The target was a tetratricopeptide repeat-containing protein from Myroides marinus: MSIECIRHIENSCEIKQRLALEQESQNNYTVAINYYLEALGRIELLCSSYNAYIELGPSLYIQYIETSLKLAKLYKKEDHYDKYHAVIHKIKSFIINLKSTLNNNKTILNQLNSITEKIN

The starting binder was an antibody Fv: VH: QVQLVQSGAEVKKPGSSVKVSCKTSGGSFRYFATNWVRQAPGQGPEWMGRVIPLFDITNYAQKFQGRITITADKSTSTAYMELSSLTSEDTAIYYCARHYFSDNPTDFLYWGQGTLVTVSS VL: QSVLTQPPSASGTPGQRVTISCSGSSSNIGDLGGNWYQHLPGTAPKLLMSSNGDRPSGVPARFSGSKSGTSASLAISGLRSEDEADYYCASIDRRLDGLVFGGGTKLTVL

The site was largely helical, combining an aromatic-rich stretch from E44 to Y64 with a second from H89 to L102, plus the N-terminus. Heavy- and light-chain residues are prefixed H: and L: and numbered sequentially along each chain; target residues carry no prefix. Every structure and effect described here was computed, and none was measured.

The first variant carried H:I57T in CDR-H2, where the isoleucine had rested against E44 and S48. Predicted binding went up, making this the parent sequence. Threonine kept the E44 contact, and a smaller, polar side chain may have suited these polar neighbours better. H:Y100 also gained hydrogen bonds to N97, while H:R50 lost one to Y50.

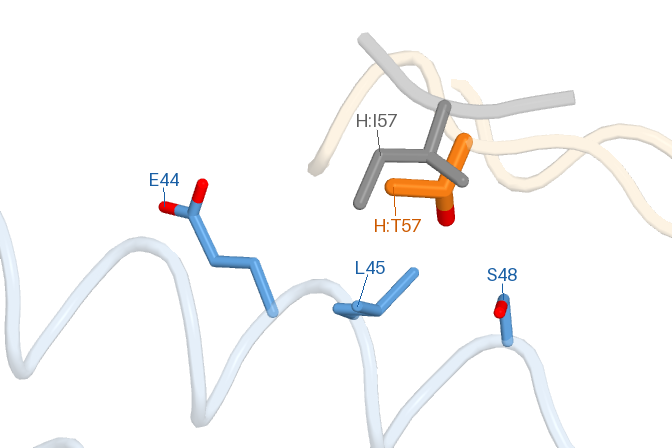
H:I57T beside E44, L45 and S48, with the old side chain gray, the new one orange and target residues blue. Only one of the repeated predictions is pictured each time, with dashes for its possible hydrogen bonds; the text follows the consensus of the predictions, so the two can differ.

H:F101L replaced a CDR-H3 ring that lay against Y61, F94 and L98. Under this change, modelled binding was better, and it was carried forward. Leucine retained the packing and backbone hydrogen bond with Y61 but gave up the other two residues, while H:L54 reached K90. The contacts did not readily explain the gain.

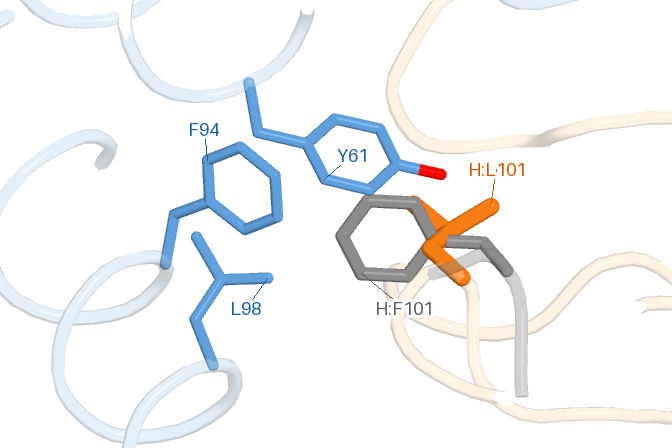
H:F101L with Y61, F94 and L98.

H:Y31N altered a CDR-H1 tyrosine lying across S93, F94 and N97. The computed change in binding was negligible, and the parent sequence stood. Asparagine still met F94 and N97 and hydrogen-bonded to S93, which may have compensated for the missing ring.

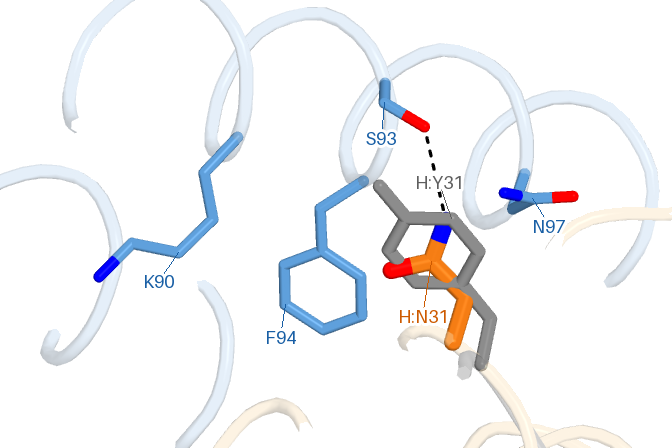
H:Y31N with K90, S93, F94 and N97.

In CDR-L3, L:L99G removed a side chain that leaned on Y50. The change decreased predicted affinity and was discarded. Glycine scarcely reached Y50, so lost nonpolar cover or a looser loop could have been responsible.

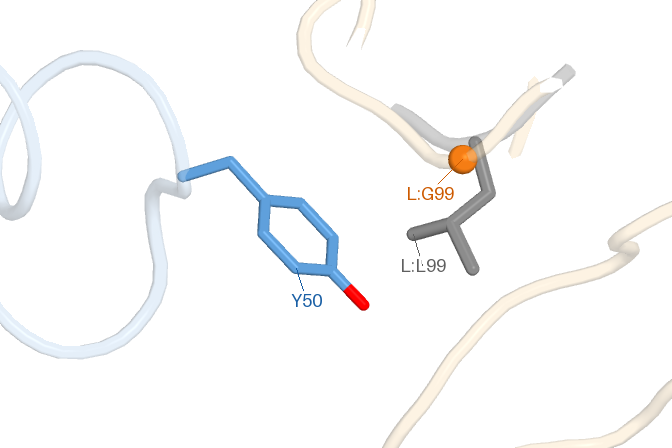
L:L99G next to Y50.

One variant combined H:S102G, L:L32V and L:L99M. The CDR-H3 serine had hydrogen-bonded to T101 and touched L102, while the leucines had contacted I54 and Y50, respectively. This form was predicted to outperform the parent sequence and replaced it. Valine kept I54, and although glycine made only glancing contacts, the adjacent H:L101 backbone gained a hydrogen bond to T101, perhaps because the loop could settle differently. Methionine hardly met Y50, suggesting that close packing from L:99 was dispensable. No single change could be credited.

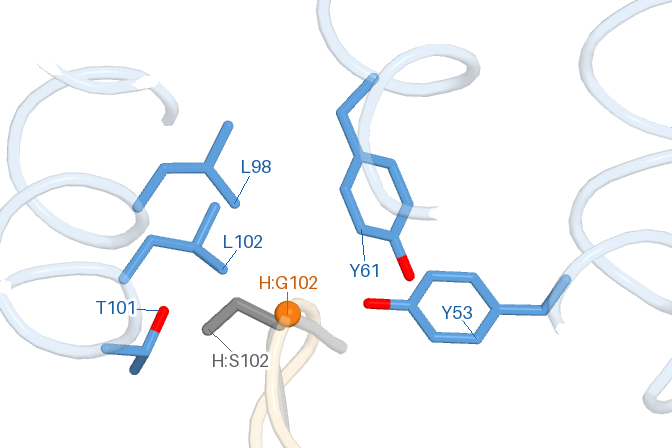
H:S102G among Y53, Y61, L98, T101 and L102.

L:D97E and L:G98L were made together in CDR-L3. The aspartate had hydrogen-bonded to S49 and the backbones of M1, Y50 and N51; the glycine had only brushed Y50. The modelled complex bound far less tightly, and both changes were dropped. Glutamate preserved those bonds and leucine added little, but H:N35 lost a hydrogen bond to Y50 and H:P105 lost Y53. The larger residues may have displaced neighbouring loops, though their roles could not be separated.

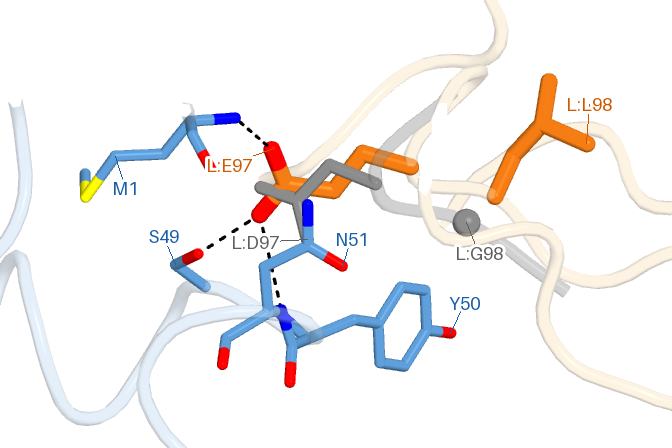
L:D97E and L:G98L with M1, S49, Y50 and N51.

H:I52W enlarged a CDR-H2 residue that had grazed C47 and S48. Predicted binding fell sharply, and the parent sequence was kept. Tryptophan made only slight contact with C47 and Y61, and H:T57 lost E44. The bulky indole probably crowded the loop without finding a pocket.

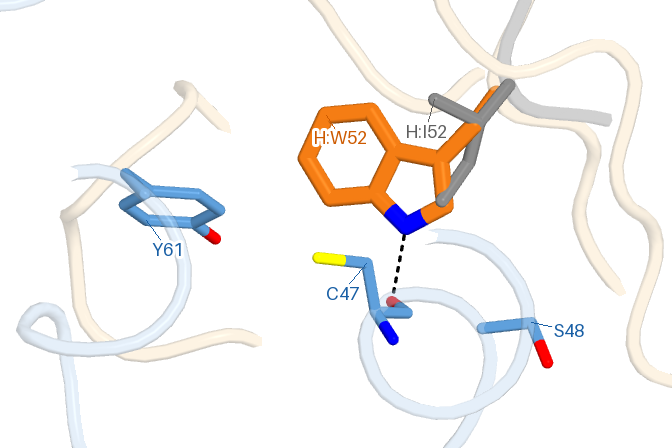
H:I52W near C47, S48 and Y61.

H:F55L was paired with L:I92T. The CDR-H2 phenylalanine had nestled among E44, C47, Y61 and Y64, and the CDR-L3 isoleucine against Y50 and I54. Under these changes, computed binding was much worse, and neither was retained. The binder shifted on the target, leucine keeping only Y61 and threonine only I54, while H:Y31 lost its hold on K90, S93 and F94. Reducing two hydrophobic anchors at once plausibly unseated it.

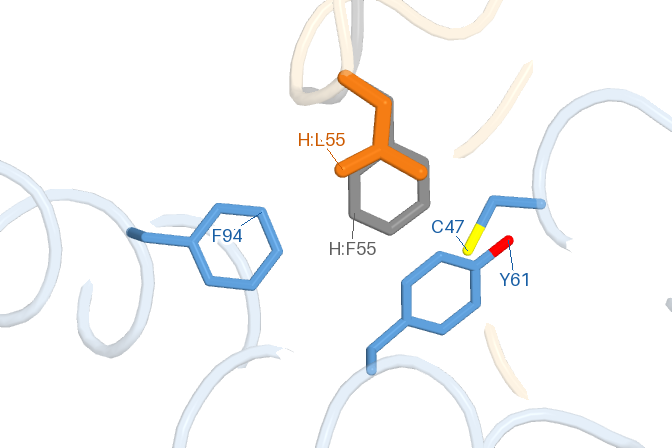
H:F55L with C47, Y61 and F94, the old binder laid onto the new pose.

Another variant joined H:F32Y, at a CDR-H1 position without stable target contact, to H:L54S, whose CDR-H2 leucine had covered K90 and F94. The predicted effect was a decrease in binding, so the pair was set aside. Tyrosine remained out of contact, and serine merely skimmed Y64. Loss of nonpolar packing at H:54 was a likely cause, though it was not isolated.

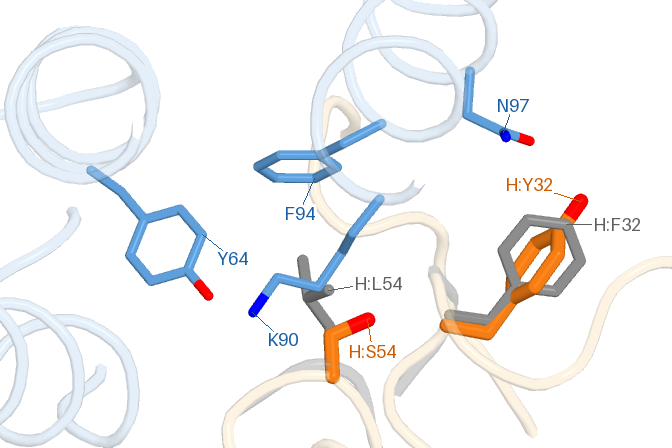
H:L54S and H:F32Y with Y64, K90, F94 and N97.

H:Y31G, H:Y100R and H:P105I were then combined. H:Y31 had bonded to the K90 backbone and lain along S93, F94 and N97; in CDR-H3, H:Y100 had touched T101, and H:P105 both Y50 and Y53. Together the changes lowered expected affinity and were not adopted. Arginine and isoleucine kept their predecessors' partners, arginine adding a bond to the S100 backbone, but glycine left almost no contact. H:L54 also lost K90, and H:L101 lost F94. Thinner coverage of this helix may have outweighed the new bonds.

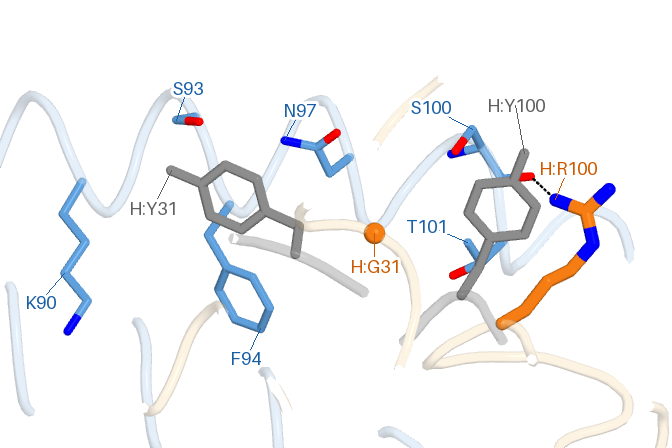
H:Y31G and H:Y100R with K90, S93, F94, N97, S100 and T101.

H:L54V shortened the leucine over K90 and F94. This form was predicted to perform on a par with the parent sequence, which was retained. Valine held K90 alone, implying that the F94 contact was expendable and that the earlier serine, if responsible, had been too small or polar.

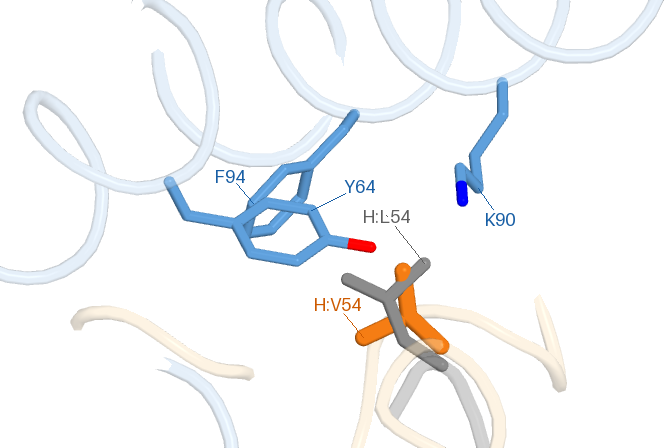
H:L54V with Y64, K90 and F94.

L:I92V trimmed the isoleucine against Y50 and I54. The modelled complex bound about as tightly as before, and the change was not kept. Valine preserved both contacts, whereas the similarly sized threonine had lost Y50, consistent with a preference for a nonpolar group.

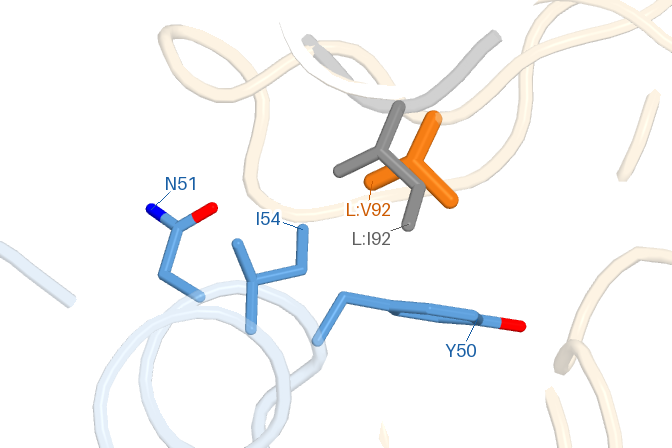
L:I92V with Y50, N51 and I54.

H:F32A and H:L109D changed residues in CDR-H1 and CDR-H3, neither of which had touched the target consistently. Predicted binding rose, and this variant became the parent sequence. Neither replacement made lasting contact, but H:I52 settled against S48 and H:R30 against K90, despite their shared positive charge in the latter case. The gain was presumably indirect, through loop shape, and could not be assigned to either change.

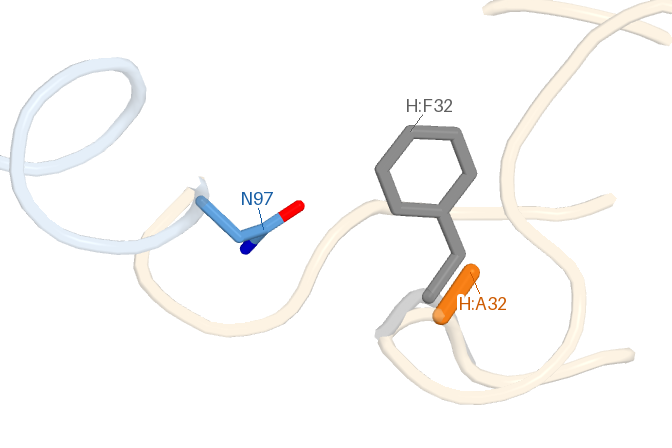
H:F32A with N97.

H:G102P was tested with L:V32N and L:G33D in CDR-L1. H:G102 had lightly touched Y53, Y61, L98, T101 and L102, L:V32 had rested on I54, and L:G33 had no persistent partner. Under this combination, computed binding was far worse, and it was rejected. Proline packed against L98, T101 and L102 and made a backbone bond to Y53, but the bond from H:L101 to T101 disappeared. Asparagine largely lost I54, and aspartate found no partner. Restricting two glycine positions and removing a nonpolar contact may each have contributed.

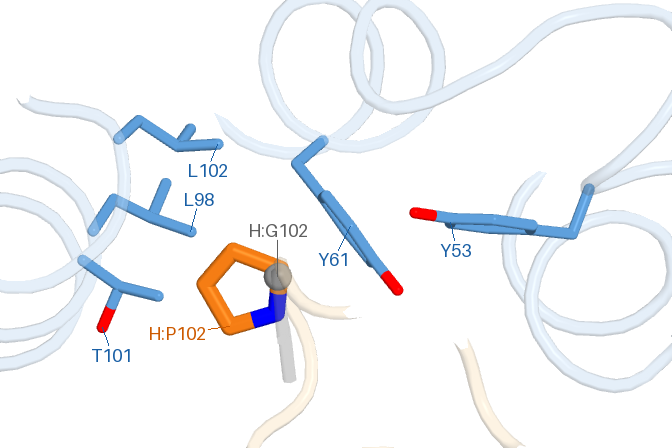
H:G102P among Y53, Y61, L98, T101 and L102.

The best design carried H:F32A, H:I57T, H:F101L, H:S102G, H:L109D, L:L32V and L:L99M. It was predicted to bind far better than the starting antibody, with a confidently modelled interface.

Its sequence was: VH: QVQLVQSGAEVKKPGSSVKVSCKTSGGSFRYAATNWVRQAPGQGPEWMGRVIPLFDTTNYAQKFQGRITITADKSTSTAYMELSSLTSEDTAIYYCARHYLGDNPTDFDYWGQGTLVTVSS VL: QSVLTQPPSASGTPGQRVTISCSGSSSNIGDVGGNWYQHLPGTAPKLLMSSNGDRPSGVPARFSGSKSGTSASLAISGLRSEDEADYYCASIDRRLDGMVFGGGTKLTVL

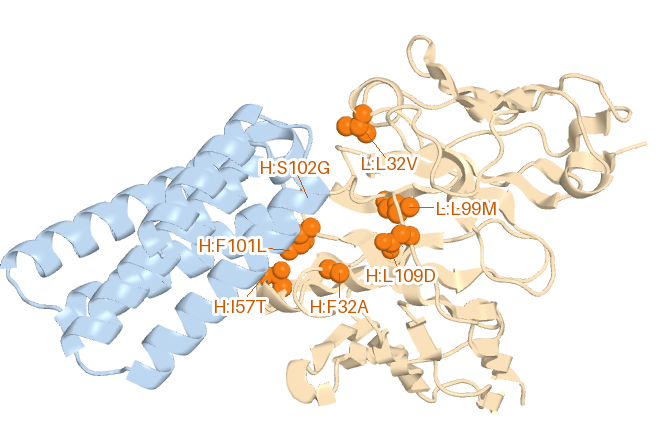
The final complex, with the target pale blue, the binder pale orange and side chains differing from the start as orange spheres.

Overall, the predictions favored nonpolar cover of Y50 and I54, with isoleucine or valine at L:92 and valine at L:32, alongside H:W47 and H:P105. They favored keeping the H:F55 ring among C47, Y61 and Y64, an aliphatic residue at H:54 beside K90, and tyrosine or asparagine at H:31 along S93 to N97. Polar anchoring came from L:D97 around S49 to N51 and the salt bridge from L:R94 to E55, although the latter was never varied. Smaller residues suited H:57 and H:101 (threonine and leucine), and glycine at H:102 accompanied a gain. The changes to avoid were tryptophan at H:52 and glycine at L:99 and, less certainly because they came in combinations, enlarging L:97 and L:98, proline at H:102, stripping the side chain from H:31, and placing polar residues on the hydrophobic contacts.